Mutating an antibody Fv against a Helicobacter DUF493 protein

The target is a DUF493 domain-containing protein from Helicobacter, possibly just one domain of it: MQTLEGKPQIDYPTQWEYRLIGSQREALLALIEEVIEHPSVIKDGQQSSGGKFVSVIVQTLVQDEAERDRIFMRFKQSSVVNLVL

The starting binder is an antibody Fv: VH: QVQLQQSGSEMARPGASVKLPCKASGDTFTDYLIHWVKQRHGHGPEWIGNIDPKNGNTNYAEKFKNKVTLTVDRSSRTVYMHLSRLTSEDSAVYYCTRQEYFEFGTYWGQGTSLTVSS VL: DILMTQTPLSLPVSLGDQASISCRSSQNIVSRYYISSLEWYLQRPGQSPKLLIYKKSRRASGVPDRFSGSGSGTDFTLKISRVEAEDLGIYYCFQNNPVINTFGGGTKLEIK

Folding the sequences together gives this model.
Amino acid sequence: MQTLEGKPQIDYPTQWEYRLIGSQREALLALIEEVIEHPSVIKDGQQSSGGKFVSVIVQTLVQDEAERDRIFMRFKQSSVVNLVL
Amino acid sequence: QVQLQQSGSEMARPGASVKLPCKASGDTFTDYLIHWVKQRHGHGPEWIGNIDPKNGNTNYAEKFKNKVTLTVDRSSRTVYMHLSRLTSEDSAVYYCTRQEYFEFGTYWGQGTSLTVSS
Amino acid sequence: DILMTQTPLSLPVSLGDQASISCRSSQNIVSRYYISSLEWYLQRPGQSPKLLIYKKSRRASGVPDRFSGSGSGTDFTLKISRVEAEDLGIYYCFQNNPVINTFGGGTKLEIK
């Protein structure tokens, strides 16, 4: 149930998607394996027009909001990740 | 503590069908995948398939896709494994498990011993 | 399907020995499509399998530190640094991903 303050209510556990953008696909995959706590699906995203960046999408179960946010922060803080969405 | 309650033993004739229950305790029933495992006497375990109790989605090992159907009754917190066209090769112990995170078999039912004989 | 092959089929030991059990998957368990868990189970006679190791090298709760798992790609190893009587039984490796799961054929750890 959404509140009037615009914060959505999410029923956990739920599937969640992260898009990781970096320069080295194998480094992104290694980070994902290290960080993820549930069996997960990997998808390739688009490369940049110059081929400088690659995108990897991970779809994973998250048990609660704390796990969801912890995973995001671990991805965001990693030197192999230029951007996480 | 989570417990998975299974029937102790079942008897059936060749050609018949059987429906094996796995009843979960607790209020987190829909939070975790339930898996089924077959183990014939003197053999290793075989993964049959799983079901997500939240939405009823299933996955099956190829060898069981035409033998097994998994269903869920959320109100009774019970997953059912339906086995069809029984043969003597279906005689086995059938376990259900509850997966937590990467841990496939955190909790195991005690197993149901199915005997198929004429 | 992903096939899991264990060696040896039988491993005779004396108590106190180190034991090493190998598992090979037909496909890399860390693939371009899945992040998976490689697991090890012990089954004692008359019991359901008991989880020892998950995610290649993490010990499950209550599992002694004499058990260790390692490996990558398609090749994985379970080691027991000092075998105790309670460790006897059949060991299974197991591949766990979102779509398909597979047990290995087993390795029987038994007294010489």

The site on the target takes in a helix carrying L29 and I32 through V35, a loop from I36 to P39, and a strand from S40 to D44. It also includes strand residues L61 and V62, loop residues P13 and Q63, and helical residues E67 and I71. Binder residues carry the prefix H: or L: for the heavy or light chain and are numbered sequentially along each chain. Anything without a prefix belongs to the target, so H38 is a target histidine.

Every structure and binding effect described here is computed, not measured. Each step makes one mutation in the reference, meaning the best design so far, and is judged against it.

Step 1 is L:N101->S in CDR-L3. The starting Fv cannot be placed reliably on the target, so there is no telling what the asparagine touches. Predicted affinity rises, and the mutant becomes the reference. The serine makes no consistent contact with the target, so the interface offers no direct explanation. A smaller side chain may let the loop settle differently.

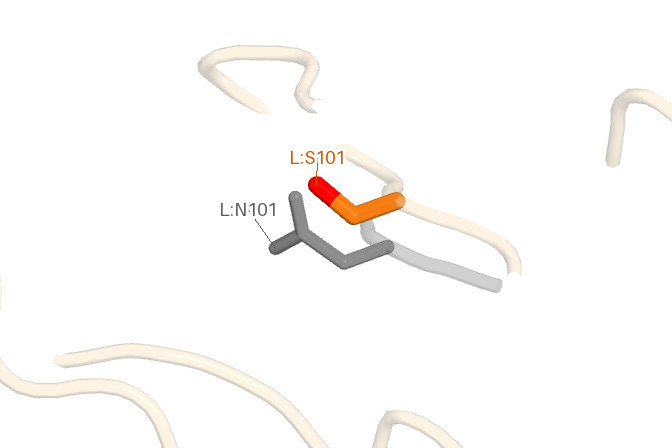
L:N101->S, with the old side chain gray and the new one orange; target residues, blue in these close-ups, are too distant to appear here. The close-ups each come from a single predicted structure, whose polar contacts are dashed; some don't hold up in repeat predictions, and the text doesn't count them.

Step 2 is L:S37->L in CDR-L1, where the serine rests against P39. Predicted affinity rises sharply, and the leucine is carried forward. It covers H38 as well as P39, and new contacts form around it: H:Y101 meets H38, L:I35 meets I36, and L:K55 makes a salt bridge with E37. The larger, nonpolar side chain probably fills space against the histidine and proline rings, seating this target loop against both chains.

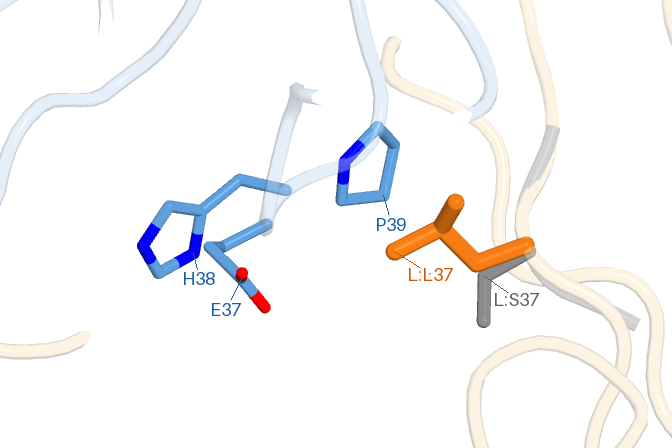
L:S37->L beside target residues E37, H38 and P39.

Step 3 makes L:R58->K in CDR-L2, replacing an arginine that forms a salt bridge with E37. This is expected to hurt badly, and the arginine stays. The lysine keeps the positive charge but finds no lasting partner on the target. Charge alone seems insufficient here, and the bridge likely depends on arginine's longer reach and its broad, hydrogen-bonding guanidinium group.

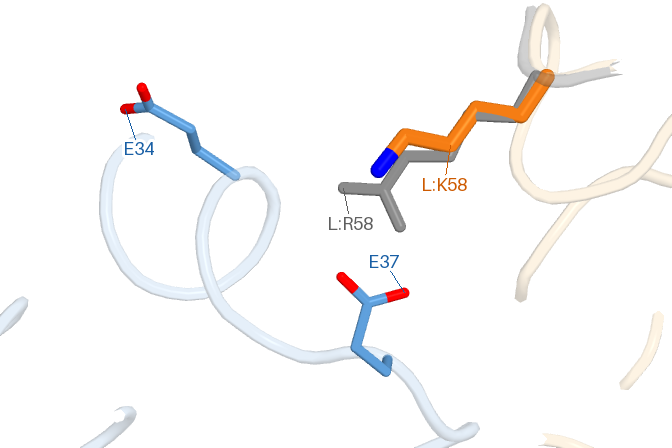
L:R58->K with the target's E34 and E37.

In step 4, L:L37->R replaces the leucine lying against H38 and P39. Predicted affinity falls steeply, so the reference stands. The arginine still touches P39 and hydrogen-bonds to the backbone of E33, I36 and E37, but the packing on H38 is gone. Elsewhere L:I35 leaves I36, L:K55 loses its hydrogen bond to the E34 backbone, and L:K56 loses its salt bridge with E33. The long, charged side chain appears to make its own bonds at its neighbors' expense.

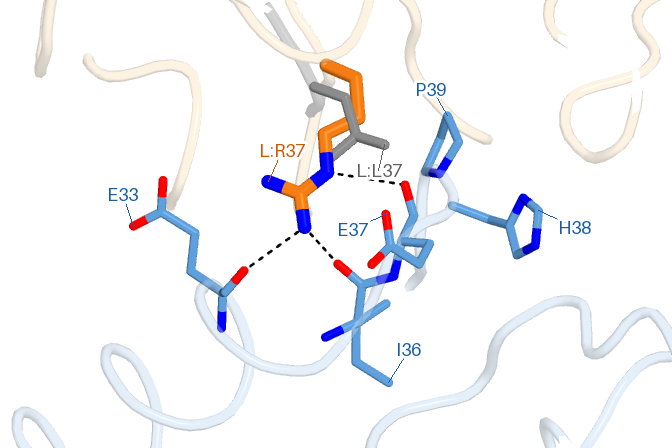
L:L37->R among target residues E33, I36, E37, H38 and P39.

Step 5 tries L:L37->I at the same contact with H38 and P39. Predicted affinity is essentially unchanged, and the leucine is retained. Isoleucine packs against the same residues, which suggests that the spot needs a nonpolar side chain of about this size and cares little where it branches.

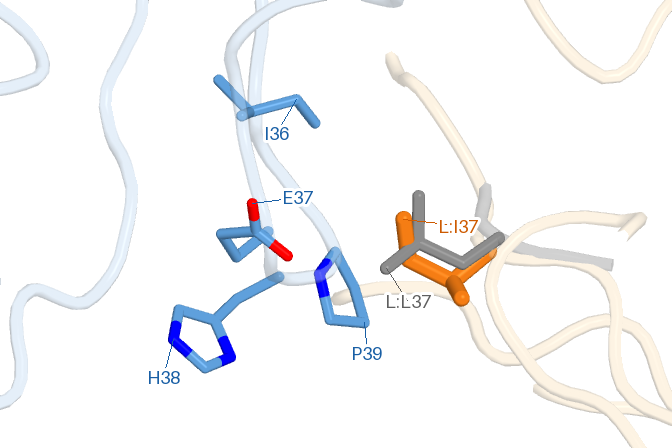
L:L37->I next to the target loop from I36 to P39.

Step 6 is L:N96->L in CDR-L3, where the asparagine lies against P39. The mutation is expected neither to help nor to hurt, and it is not kept. Leucine touches P39 too. Since polar and nonpolar side chains of similar size do equally well, this contact may depend more on shape than on chemistry.

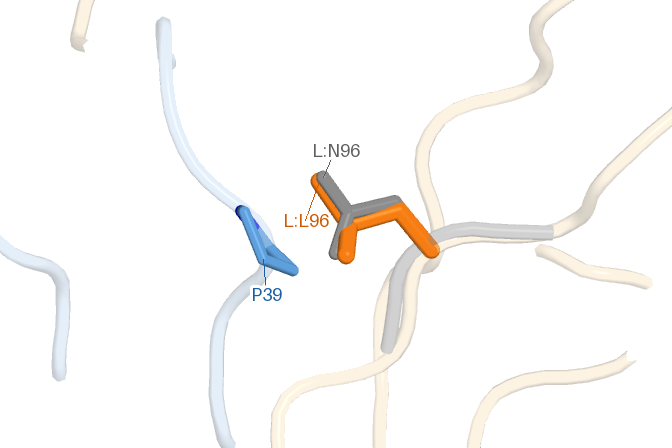
L:N96->L beside the target's P39.

Step 7 moves to CDR-H3 with H:F102->K. The phenylalanine packs against E37. Predicted affinity rises, and the lysine joins the reference. It holds no persistent target contact in this model, so the contacts do not account for the gain. One possibility is that a flexible, positive side chain suits the acidic surroundings of E37 better than an aromatic ring does, even without a fixed salt bridge.

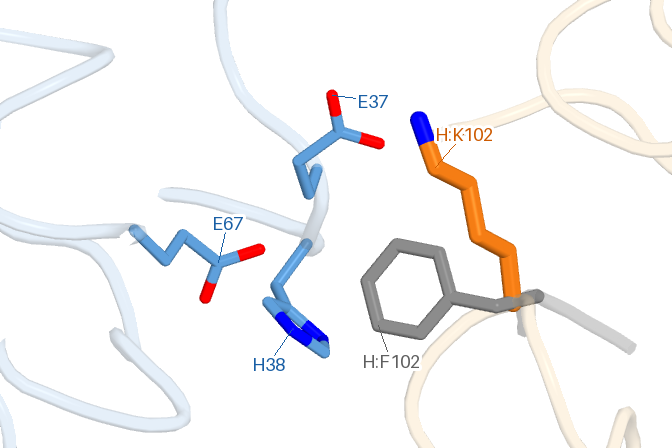
H:F102->K with target residues E37, H38 and E67.

Step 8, H:T30->M, changes a CDR-H1 threonine that does not engage the target. There is no appreciable shift in predicted affinity, and the threonine remains. Methionine is longer but finds nothing to hold either, as one would expect of a position outside the interface.

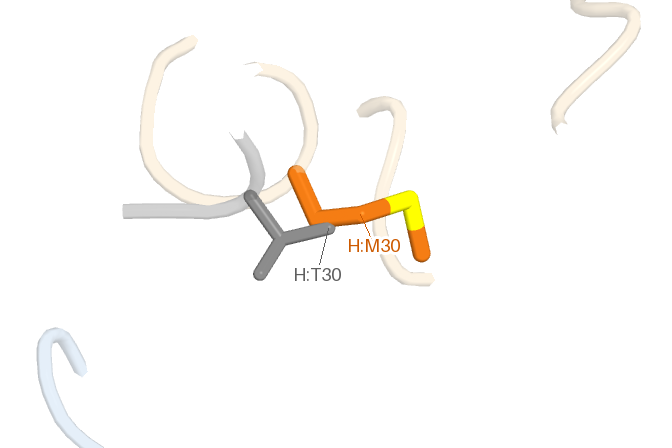
H:T30->M, with no target residue near enough to be drawn.

Step 9 is H:Y32->R in the same loop, where the tyrosine only grazes P13 and Q63. Predicted affinity holds about level, leaving the reference as it is. The arginine lies against Q63 but gains no salt bridge. This looks like an even trade of modest contacts at the rim of the site.

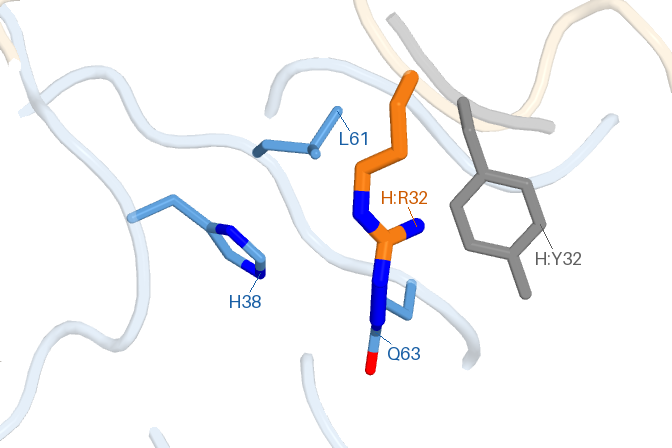
H:Y32->R near target residues H38, L61 and Q63.

Step 10 makes L:Y34->R in CDR-L1. This tyrosine lightly brushes the strand at S40, V41 and I42. Predicted affinity falls a long way, and the mutation is dropped. The Fv no longer has a dependable placement on the target, so there are no new contacts to read. The tyrosine's faint contacts hardly explain such a loss. Its ring may support the shape of CDR-L1, or another positive charge may be poorly tolerated in that loop.

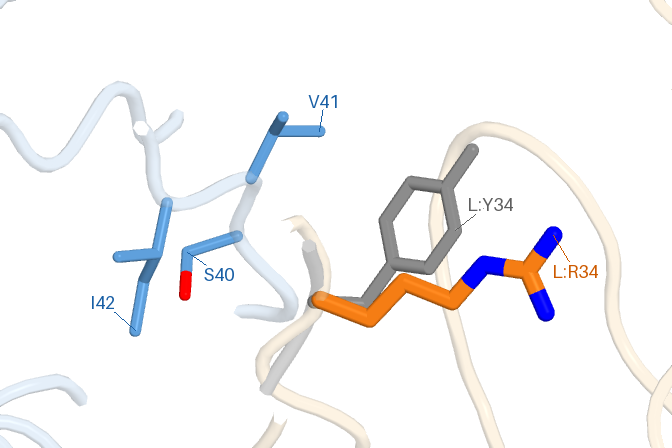
L:Y34->R with the target's S40, V41 and I42.

In step 11, L:P98->T replaces a CDR-L3 proline that lies across P39, S40 and V41. The change is expected to hurt a great deal, and the proline stays. Threonine keeps only the contact with P39, and a new one between H:F104 and E37 does not make up the difference. The proline ring probably provides both a compact surface against the start of the strand and a backbone restraint that holds it there.

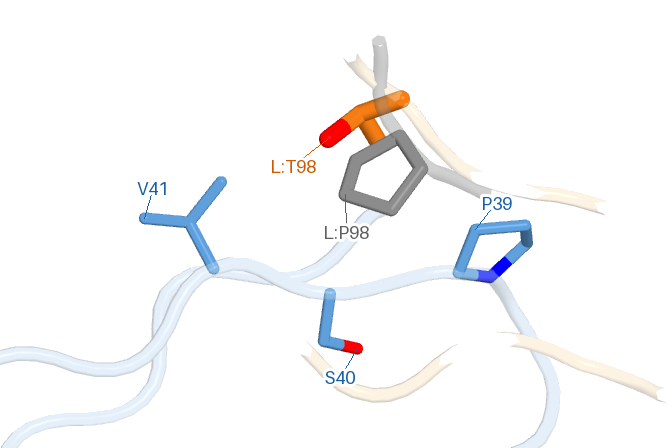
L:P98->T alongside target residues P39, S40 and V41.

Step 12 is L:R32->L, at a CDR-L1 arginine that forms a salt bridge with D44. Predicted affinity falls, so the arginine is kept. Leucine cannot pair with the carboxylate and merely skims R25 and I42. The lost bridge is the likely cost, although the penalty is milder than the one for changing L:R58 to lysine.

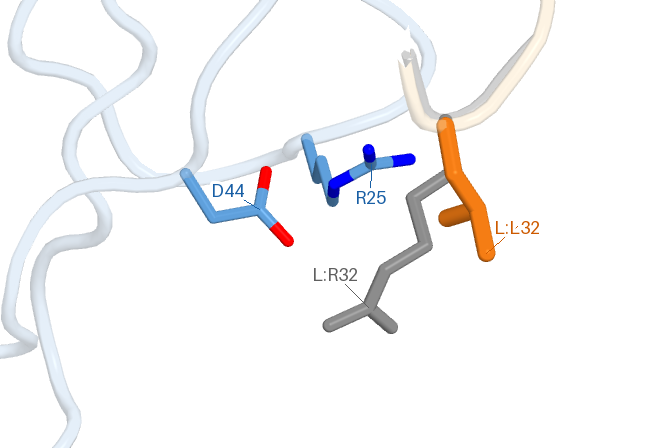
L:R32->L with the target's R25 and D44.

Step 13 changes the next residue, L:Y33->W. The tyrosine's main chain hydrogen-bonds to the main chain of I42. Predicted affinity stays about where it is, and so does the reference. Tryptophan makes the same bond. Because the contact runs through the backbone, one aromatic side chain can presumably stand in for another.

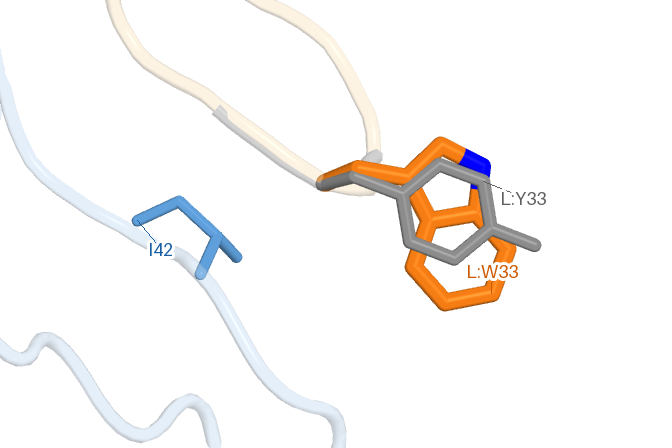
L:Y33->W beside the target's I42.

Step 14 is L:I35->L, also in CDR-L1. The isoleucine touches I32, E33, I36 and I42, and shares a backbone hydrogen bond with S40. This mutation is expected to help, and it enters the reference. Leucine keeps the bond to S40 and the packing on E33 and I36, while giving up I32 and I42. The new contacts are on the heavy chain, where H:Y32 reaches L61, H:Q99 reaches H38 and H:Y101 reaches E37. Moving the side chain's branch point may let the whole Fv settle in a way that brings the heavy chain closer.

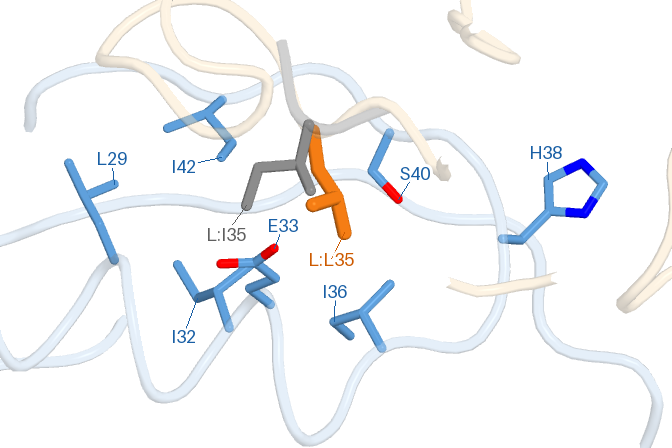
L:I35->L among target residues including I32, E33, I36, S40 and I42.

Step 15 returns to the arginine paired with E37, this time with L:R58->E. Predicted affinity falls heavily, and the reference is unchanged. The glutamate has no stable contact with the target. In the other chain, H:Q99 leaves H38, and H:Y101 loses its packing on V62 and its hydrogen bond to the L61 backbone. Repulsion from E37 may compound the missing bridge and shift the Fv. Together with the lysine result, this points to a need for arginine's geometry as well as its charge.

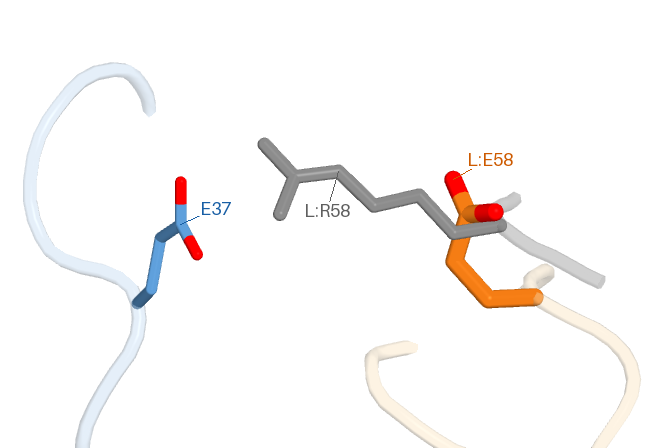
L:R58->E with the target's E37.

Step 16 tries L:L35->Y, where the leucine sits against E33 and I36 and bonds through its backbone to S40. The result is a large fall in predicted affinity, and the leucine remains. Tyrosine preserves those contacts and adds packing on S40 and I42, but H:Y32 comes away from P13 and L61, and H:Q99 from H38. The bulky ring plausibly props the heavy chain off the target. Of isoleucine, leucine and tyrosine, the predictions prefer the one that touches least locally, apparently because it lets the rest of the interface close.

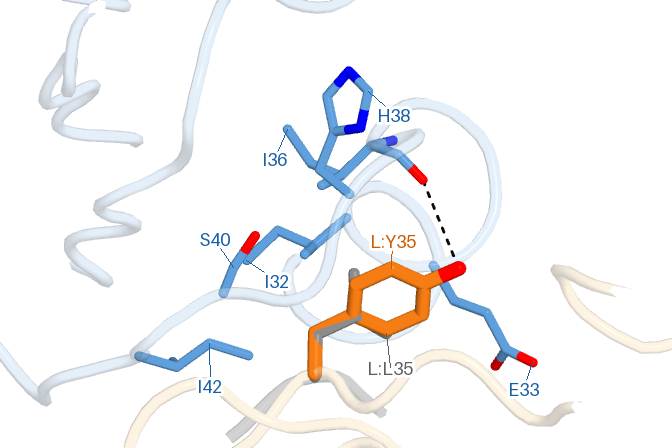
L:L35->Y with target residues I32, E33, I36, H38, S40 and I42.

Step 17 is L:L37->S, at the leucine that covers H38 and P39. It is expected to hurt severely and is not adopted. Serine touches only P39. H:Q99 loses H38, and H:Y101 loses its packing on E37 and its backbone hydrogen bond to H38. New packing by H:F104 on E37 and H38, and by L:K55 on E37, does not compensate. This mirrors step 2 and suggests that the leucine still organizes the contacts around the target loop after the intervening mutations.

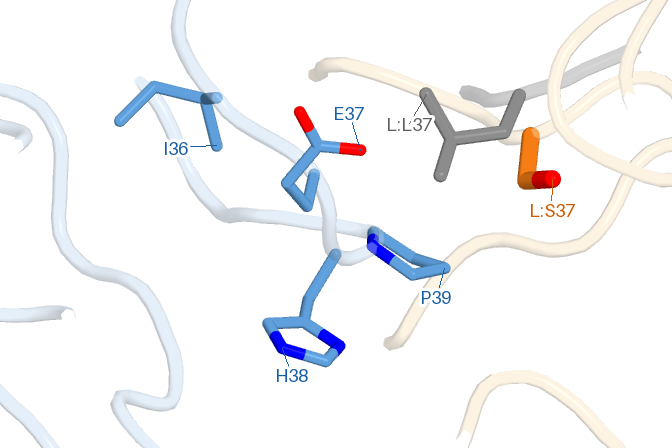
L:L37->S next to target residues I36, E37, H38 and P39.

The best design overall is the reference set in step 14, carrying L:N101->S, L:S37->L, H:F102->K and L:I35->L. Its predicted affinity is far above that of the starting Fv, and its interface is modelled with confidence.

Its sequence is: VH: QVQLQQSGSEMARPGASVKLPCKASGDTFTDYLIHWVKQRHGHGPEWIGNIDPKNGNTNYAEKFKNKVTLTVDRSSRTVYMHLSRLTSEDSAVYYCTRQEYKEFGTYWGQGTSLTVSS VL: DILMTQTPLSLPVSLGDQASISCRSSQNIVSRYYLSLLEWYLQRPGQSPKLLIYKKSRRASGVPDRFSGSGSGTDFTLKISRVEAEDLGIYYCFQNNPVISTFGGGTKLEIK

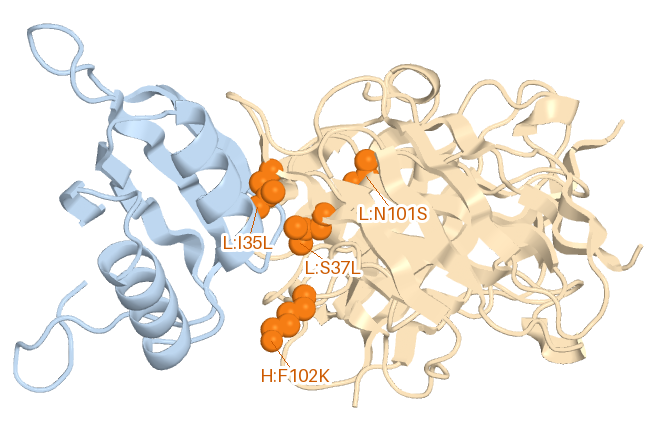
The whole final complex, with the target pale blue, the binder pale orange and the side chains that differ from the start as orange spheres.

What the predictions favor is a binder that closes on the target's I36 to P39 loop with both chains. A medium-sized aliphatic side chain in place of serine, as at L:L37, covers H38 and P39, with isoleucine serving about as well as leucine. L:L35 is more particular, favoring leucine over isoleucine against E33 and I36. L:P98 extends the packing from P39 to V41, while the backbones of L:Y33 and L:L35 pair with the strand at I42 and S40. From the heavy chain, H:Y101 spreads over E37, H38, L61 through Q63, and E67, though no mutation tests its contribution. Beside it, lysine is preferred to phenylalanine, and H:K102 lies against E37 in the final model.

Around that core, the predictions favor positive partners for the target's acids, notably the arginines L:R58 for E37 and L:R32 for D44. L:K55 and L:K56 add untested salt bridges to E37 and E33. The changes to avoid are lysine or glutamate for L:R58, arginine or serine for L:L37, tyrosine for L:L35, threonine for L:P98, leucine for L:R32, and arginine for L:Y34, however little that tyrosine seems to touch. The mutations tried at H:T30, H:Y32, L:Y33 and L:N96 make little predicted difference. In the core, the models favor side chains that let their neighbors engage the target over larger ones that gain contacts only for themselves.